# Design review: a minibinder for a Bacillaceae glyoxalase

The target is a glyoxalase from Bacillaceae.

Target sequence: MDWQRKISHLMGQPIGVSFTNGQGASGILCDANGGQLYLMEYMYHSQFALKHYDYQMIQDINGFPPCHQNHHNHHHQQPLY

Starting binder sequence: SEEEIKLVARIVKRLAKRFGPRKARKVQRYARKIGRSKTAEERRKYIRKARKVLRKVKRDKPEEALYVDALISALEQIKDQ

A model of the two together, with the target as the first chain:
């Protein structure tokens, strides 16, 4: 559960989320409470969807050290600019 | 749902802080009114006002485009609920 310690300094920032089933998502970390992580998840073009994920589904969350690099899983692979 | 509307209002208030004190205050005022709205008509009115301010933020501060687009998407998600 070390990833939960990252919530406070990643709040409001673009993040990548890896899930325990090996998939992932990316978006803006909007809120985290009640065992739920709320993500404005990137969809396509300038569109977002507000989604929530149980903490139990989450393996890790990370910010993006390089502003132009993309290192997401295959289902959500897309560069961040 | 009433719960989703209040969640979106909270997210808008939190993320608007990055737009500077004058714009943040305007967006936050409309977000509060959205969260307290009693009808869909009232909610749509304040969503329109919030989007107007958000578009001005995007025009004046293009570097905030990611956050503006995210907030507009969130507001659209609750517009017809």
């Amino acid at each position: 559960m070390d990833w939960q310690r990252k919530i406070s300094h990643l709040m409001g920032q673009p993040i990548g989320v890896s899930f325990t089933n090996g998939q992932g998502a990316s978006g803006i970390l909007c809120d985290a409470n009640g065992g739920q992580l709320y993500l404005m998840e990137y969809m396509y073009h300038s569109q977002f969807a507000l989604k929530h994920y149980d903490y139990q589904m989450i393996q890790d969350i990370n910010g993006f050290p390089p502003c132009h690099q993309n290192h997401h899983n295959h289902h959500h692979q897309q560069p961040l600019y | 749902s009433e719960e989703e509307i209040k969640l979106v209002a909270r997210i808008v208030k939190r993320l608007a802080k990055r737009f500077g004190p004058r714009k943040a205050r305007k967006v936050q005022r409309y977000a509060r009114k959205i969260g307290r709205s009693k009808t869909a008509e009232e909610r749509r009115k304040y969503i329109r006002k919030a989007r107007k301010v958000l578009r001005k933020v995007k025009r004046d501060k293009p570097e905030e485009a990611l956050y503006v687009d995210a907030l507009i998407s969130a507001l659209e998600q609750i517009k017809d609920q």

All structures and binding outcomes described here are computational predictions, and none comes from an assay.

## Helices 1 and 4 at target Asp31 and Met40

The first variant combines p.Arg10Asn and p.Ala70Leu in the binder. Arg10, on helix 1, forms a salt bridge with target Asp31, while Ala70, on helix 4, rests against target Met40 and Phe48. The result is a large predicted loss, with no reliable binding pose. Asparagine gives up the charge and leucine may crowd a tight space, but their effects cannot be separated.

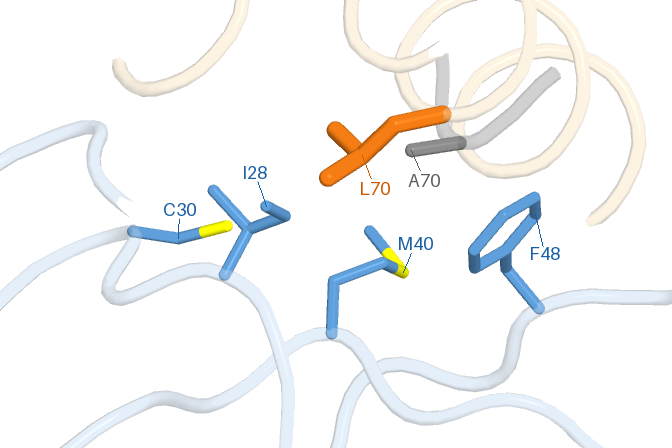
Close-up of p.Ala70Leu beside target Ile28, Cys30, Met40 and Phe48, with the old side chain gray, the new one orange and target residues blue. The close-ups each come from a single predicted structure, whose polar contacts are dashed; the text counts only contacts that most of the models share.

Next come p.Leu7Val and p.Arg14Leu, both on helix 1. Leu7 touches target Tyr38 and Leu50. Arg14 lies against target Met11, hydrogen-bonds to the Cys30 backbone and forms a salt bridge with Asp31. The pair is expected to reduce affinity. The shorter Val7 reaches only Tyr38, and Leu14 meets Met11 and Cys30 without either polar bond. Binder Leu15 picks up target Gly12 and Ile28, apparently too little compensation.

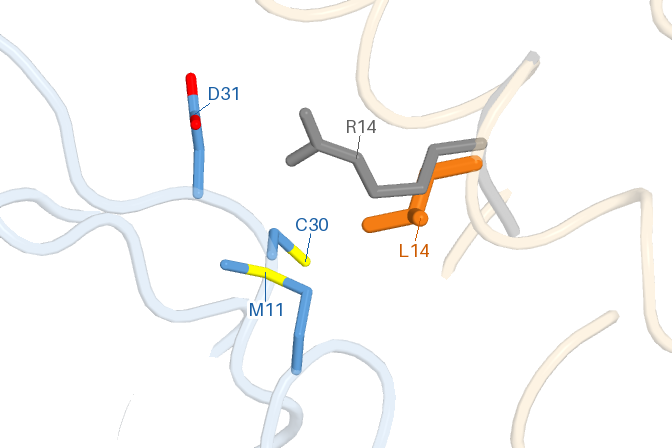
Position 14 with p.Arg14Leu, near target Met11, Cys30 and Asp31.

The substitutions p.Arg18Thr and p.Ala74Trp replace an arginine that grazes target Gly12 and an alanine that contacts target Met40. This variant is far inferior by the score and has no dependable pose. Since Arg18 makes so little contact, the bulk of tryptophan is the likelier cause.

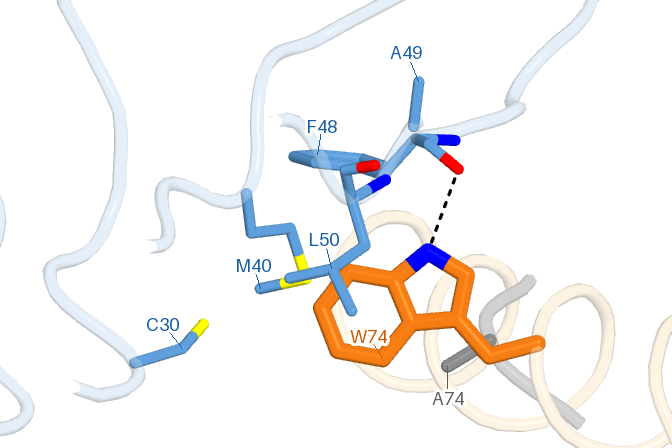
The p.Ala74Trp site with target Cys30, Met40, Phe48, Ala49 and Leu50.

Pairing p.Arg14Leu with p.Ala70Ser alters both the arginine bonded to target Cys30 and Asp31 and the alanine against Met40 and Phe48. The combination is predicted to destabilize the complex. Ser70 keeps both contacts, so a small side chain appears to fit, although binder Ala74 loses Met40. Binder Leu15 gains target Ile28, but Leu14 again offers only nonpolar contact with Met11 and Cys30, which may explain the decline.

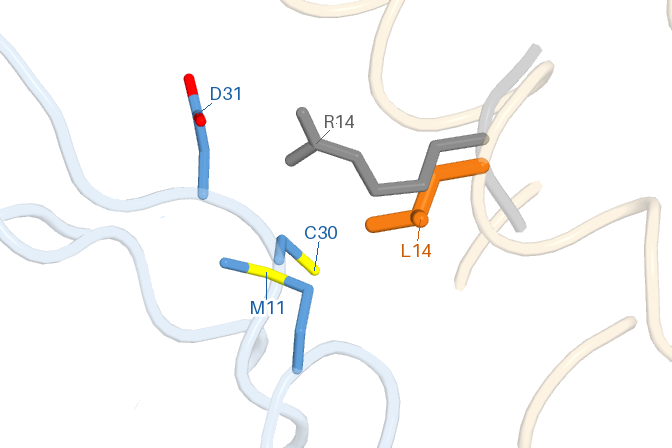
Target Met11, Cys30 and Asp31 around p.Arg14Leu.

With p.Arg14Ala and p.Gln77Asp, the affected contacts are those of Arg14 with target Met11, Cys30 and Asp31, and a hydrogen bond from Gln77, on helix 4, to the target Leu50 backbone. A predicted loss follows. Ala14 makes no lasting contact and Asp77 only brushes target Phe48, though binder Leu15 gains Ile28. Both replacements seem too short to maintain the original bonds.

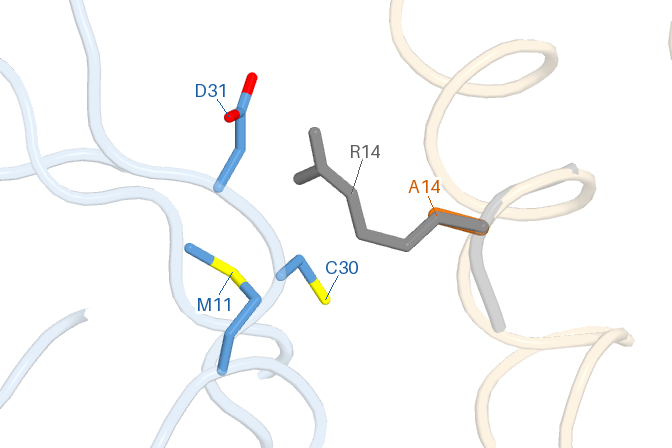
View of p.Arg14Ala with target Met11, Cys30 and Asp31.

## Helix 4 along target Phe48 and Leu50

The substitutions p.Ala70Ile and p.Ala74Phe enlarge two alanines that both touch target Met40, with Ala70 also meeting Phe48. They are expected to reduce affinity sharply, and no credible pose emerges. The alanines lie one turn apart, and added bulk on this face probably holds the helix away from the target's strands.

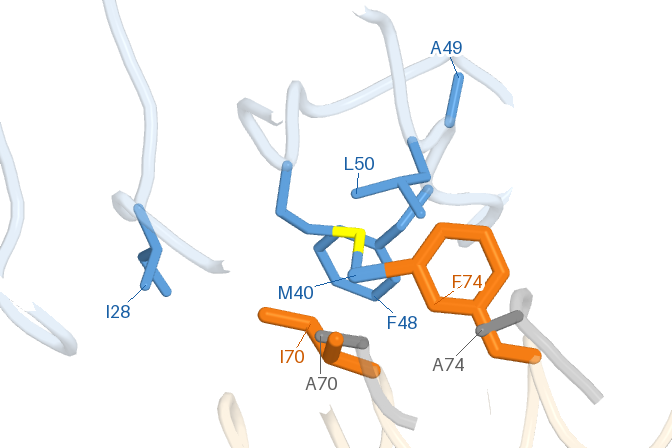
Both p.Ala70Ile and p.Ala74Phe, facing target Ile28, Met40, Phe48, Ala49 and Leu50.

Another variant brings together p.Arg14Ile and p.Leu66Ile. Arg14 engages target Met11, Cys30 and Asp31, and Leu66 sits against target Ile28 and Phe48. It is inferior by the score. Ile14 has no persistent partner, while Ile66 keeps Phe48 and trades Ile28 for Pro14. Every replacement of Arg14 so far accompanies a loss, suggesting that its polar bonds matter, though the altered packing at 66 may contribute.

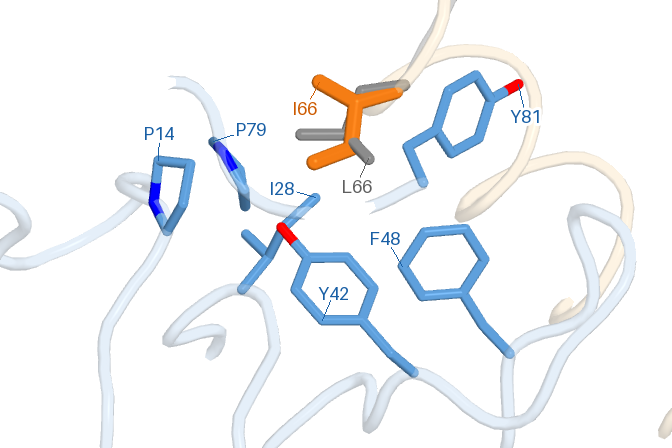
The p.Leu66Ile site, with target residues including Pro14, Ile28, Tyr42 and Phe48.

In the variant carrying p.Asp69Gln and p.Ala70Gly, the original aspartate touches and hydrogen-bonds to target Ser46, and the alanine contacts Met40 and Phe48. The predicted loss is large, and the binder's placement becomes uncertain. Glycine removes the packing methyl group and tends to loosen helices, while glutamine may disturb the Ser46 bond. Either could be responsible.

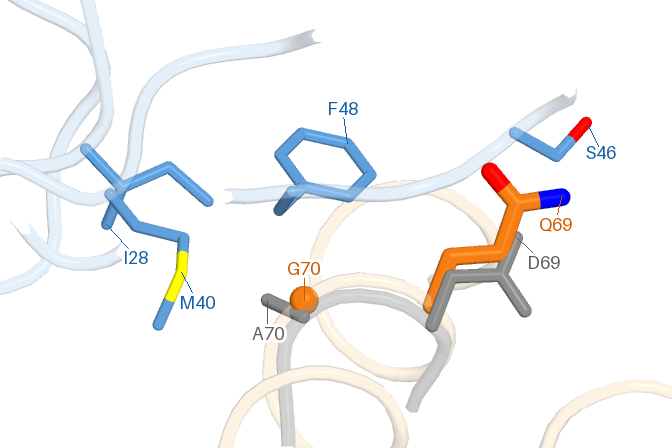
The adjacent p.Asp69Gln and p.Ala70Gly, near target Ile28, Met40, Ser46 and Phe48.

Also on helix 4 are p.Ile72Phe and p.Gln77Arg. Ile72 has no regular target contact, and Gln77 hydrogen-bonds to the target Leu50 backbone. The pair is predicted to stabilize the complex and becomes the current lead, so both substitutions carry forward. Arg77 packs against Leu50, plausibly through the nonpolar stretch of its long side chain. Binder Leu7 gains target Asp31, and Leu15 gains Ile28. Phe72 stays off the interface but could affect the binder's own packing, so neither substitution earns sole credit.

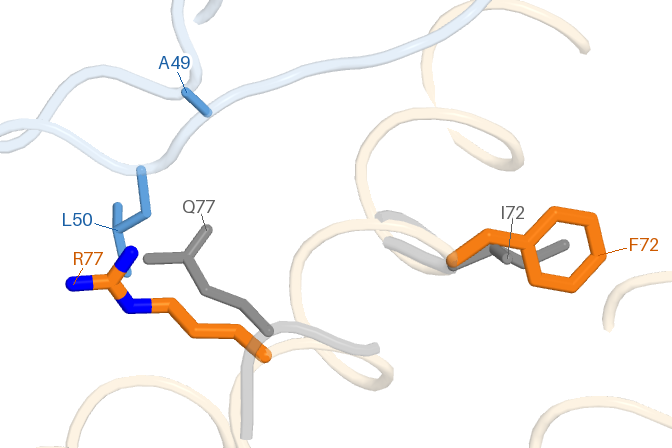
Positions of p.Gln77Arg and p.Ile72Phe, with target Ala49 and Leu50.

## Around target Ile28 and Phe48

The current lead next receives p.Leu15His and p.Leu66Phe. In this design, Leu15 contacts target Gly12 and Ile28, and Leu66 contacts Ile28, Tyr42 and Phe48. The variant is predicted to destabilize the complex severely, leaving no trustworthy pose. A polar ring and a larger, rigid one may both suit the surface around Ile28 less well than leucine.

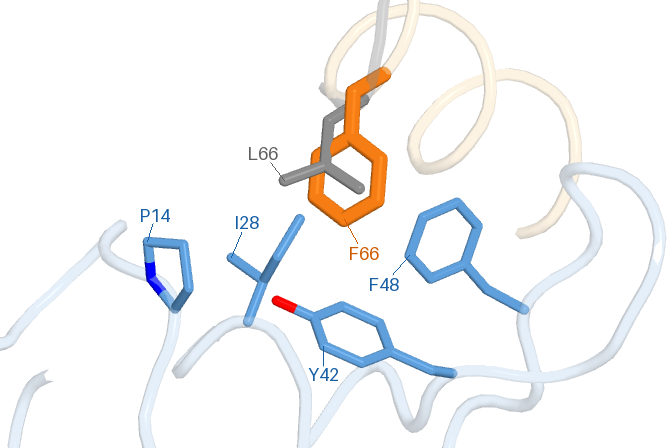
Target Pro14, Ile28, Tyr42 and Phe48 around p.Leu66Phe.

The substitutions p.Leu66Ser and p.Tyr67Ala shorten two neighbors that touch target Ile28, with Leu66 also reaching Tyr42 and Phe48. This is expected to reduce affinity greatly, and the prediction settles on no firm pose. Removing both side chains probably strips away much of the hydrophobic cover over Ile28.

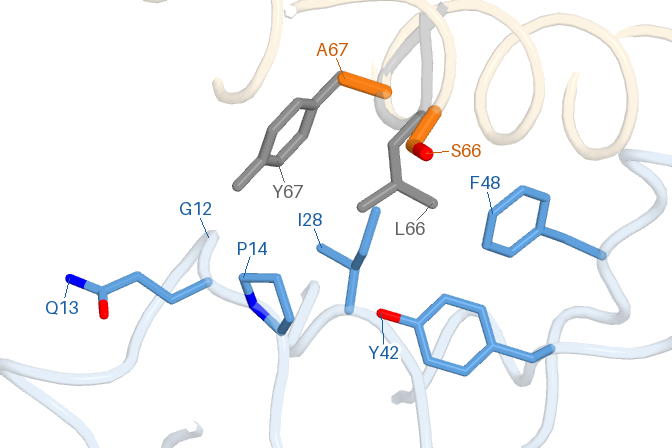
The p.Leu66Ser and p.Tyr67Ala variant laid onto the earlier design's pose, near target residues including Pro14, Ile28, Tyr42 and Phe48.

With p.Arg14Glu and p.Ala70Arg, the charge that pairs with target Asp31 is reversed, and the alanine against Met40 and Phe48 becomes long and positive. The variant is far inferior to the current lead by the score and lacks a convincing pose. Glu14 could repel Asp31, and Arg70 would bring charge and bulk into close nonpolar packing.

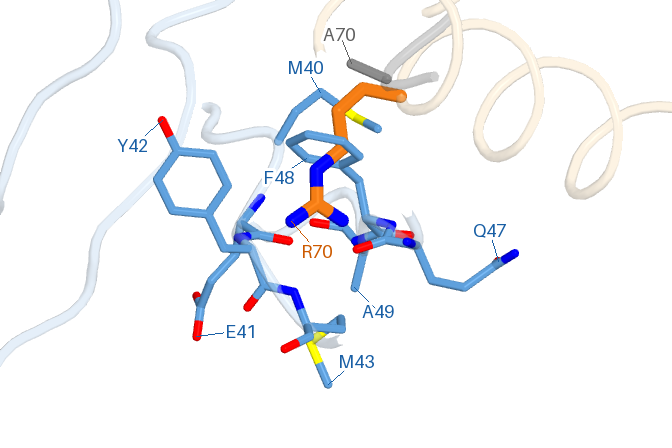
Close-up of p.Ala70Arg laid onto the earlier design's pose, with target residues including Met40, Tyr42 and Phe48.

Aromatic rings enter the same positions through p.Arg14Tyr and p.Ala70Trp, replacing the side chains that contact target Met11, Cys30 and Asp31, and Met40 and Phe48, respectively. Here too the predicted loss is large and the pose unresolved. Nonpolar replacements at 14 retain a pose when position 70 stays small, which points toward crowding by tryptophan without clearing tyrosine.

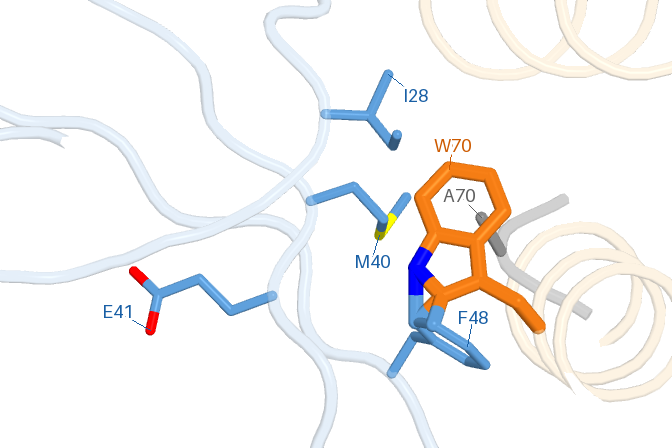
The p.Ala70Trp site beside target Ile28, Met40, Glu41 and Phe48.

## Outside the contact surface

The substitutions p.Thr39Ser, in a binder loop, and p.Val68Ile, on helix 4, change residues with no sustained target contact. Together they give a predicted gain, and this variant becomes the current lead. Neither new residue engages the target, while binder Leu66 loses target Tyr42 and Ala74 loses Met40. The contacts do not explain the gain, though an effect on the binder's own fold is possible.

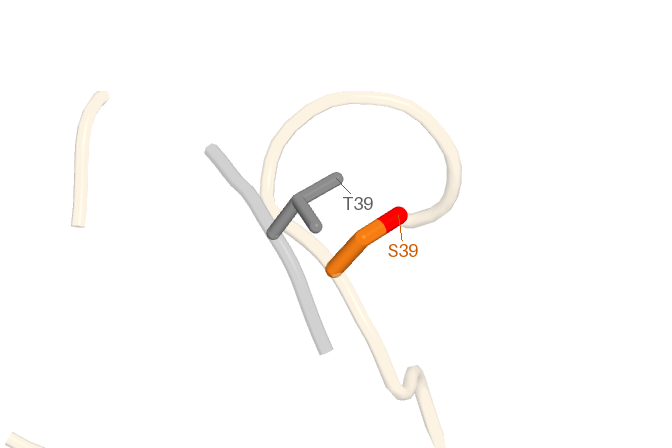
Close-up of p.Thr39Ser, with no target residue near enough to be drawn.

## The nonpolar faces of helices 1 and 4

On this background, p.Leu7Glu and p.Ile11Thr alter helix 1, where Leu7 contacts target Asp31 and Tyr38, and Ile11 contacts Cys30 and Leu50. The pair is predicted to destabilize the complex greatly, and no reliable pose remains. Glutamate would put a negative charge near Asp31, while threonine offers less nonpolar surface to Cys30 and Leu50.

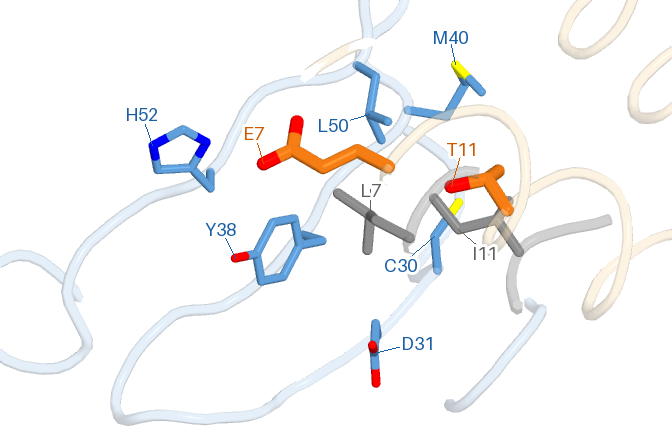
Both p.Leu7Glu and p.Ile11Thr, with target residues including Cys30, Asp31, Tyr38 and Leu50.

The substitutions p.Leu66Pro and p.Tyr67Ile replace a leucine against target Ile28 and Phe48 and a tyrosine now against Pro14 and Ile28. The outcome is a large predicted loss, with the binding geometry undetermined. Proline may distort helix 4, and isoleucine lacks tyrosine's reach and broad ring.

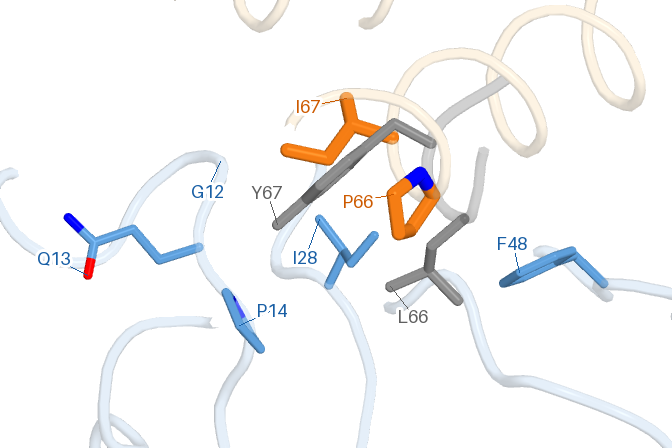
View of p.Leu66Pro and p.Tyr67Ile with target Gly12, Gln13, Pro14, Ile28 and Phe48.

Combining p.Arg18Lys with p.Ala70Leu changes the arginine that skims target Gly12 and the alanine against Met40 and Phe48. The variant is expected to reduce affinity steeply and yields no dependable pose. Lysine is a conservative change at a marginal contact, so this adds to the evidence that leucine is too large for position 70.

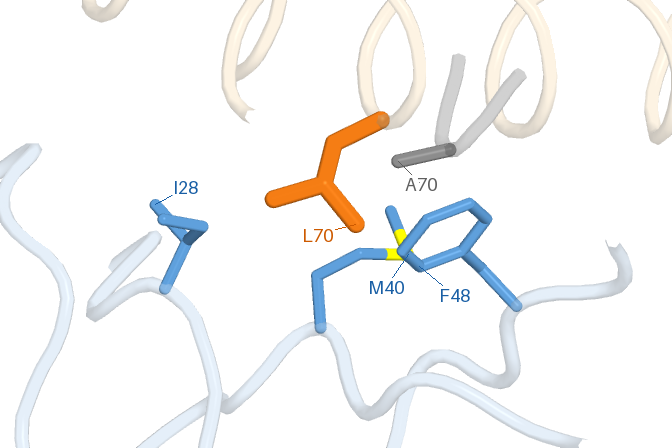
Target Ile28, Met40 and Phe48 beside p.Ala70Leu.

## The whole interface

The best design carries p.Thr39Ser, p.Val68Ile, p.Ile72Phe and p.Gln77Arg. It is far superior to the start by the score, and its interface is predicted with confidence.

Final binder sequence: SEEEIKLVARIVKRLAKRFGPRKARKVQRYARKIGRSKSAEERRKYIRKARKVLRKVKRDKPEEALYIDALFSALERIKDQ

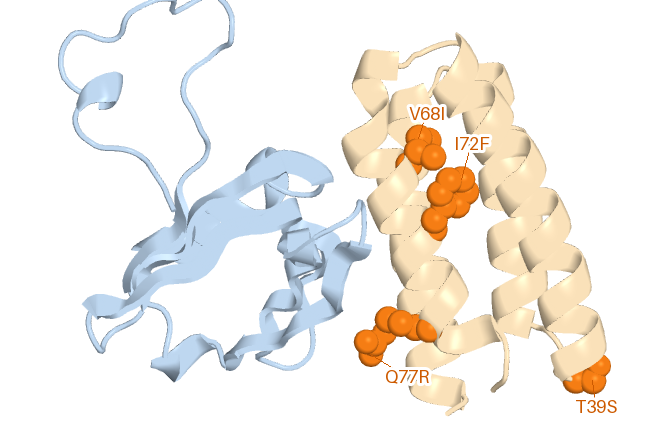
The whole final complex, with the target pale blue, the binder pale orange and side chains that differ from the start as orange spheres.

Every variant changes two residues, so preferences at single positions remain inferences. On helix 1, the predictions favor arginines at 10 and 14 to pair with target Asp31, with Arg14 also bonding to the Cys30 backbone. They favor aliphatic side chains at 7, 11 and 15, covering target Tyr38, Cys30 and Leu50, and Gly12 and Ile28, respectively.

On helix 4, they favor leucine at 66 and tyrosine at 67 over target Ile28, and alanines at 70 and 74, with Ala70 tucked against Met40 and Phe48. Binder Asp69 rests on target Ser46 and Phe48, and Ser73 hydrogen-bonds to the Phe48 backbone, though Ser73 is never varied. A long arginine at 77 appears to suit target Leu50.

The predictions weigh against bulk at 70 or 74, acidic residues facing target Asp31, polar or truncated replacements for the large hydrophobic side chains, and glycine or proline on the contact face of helix 4.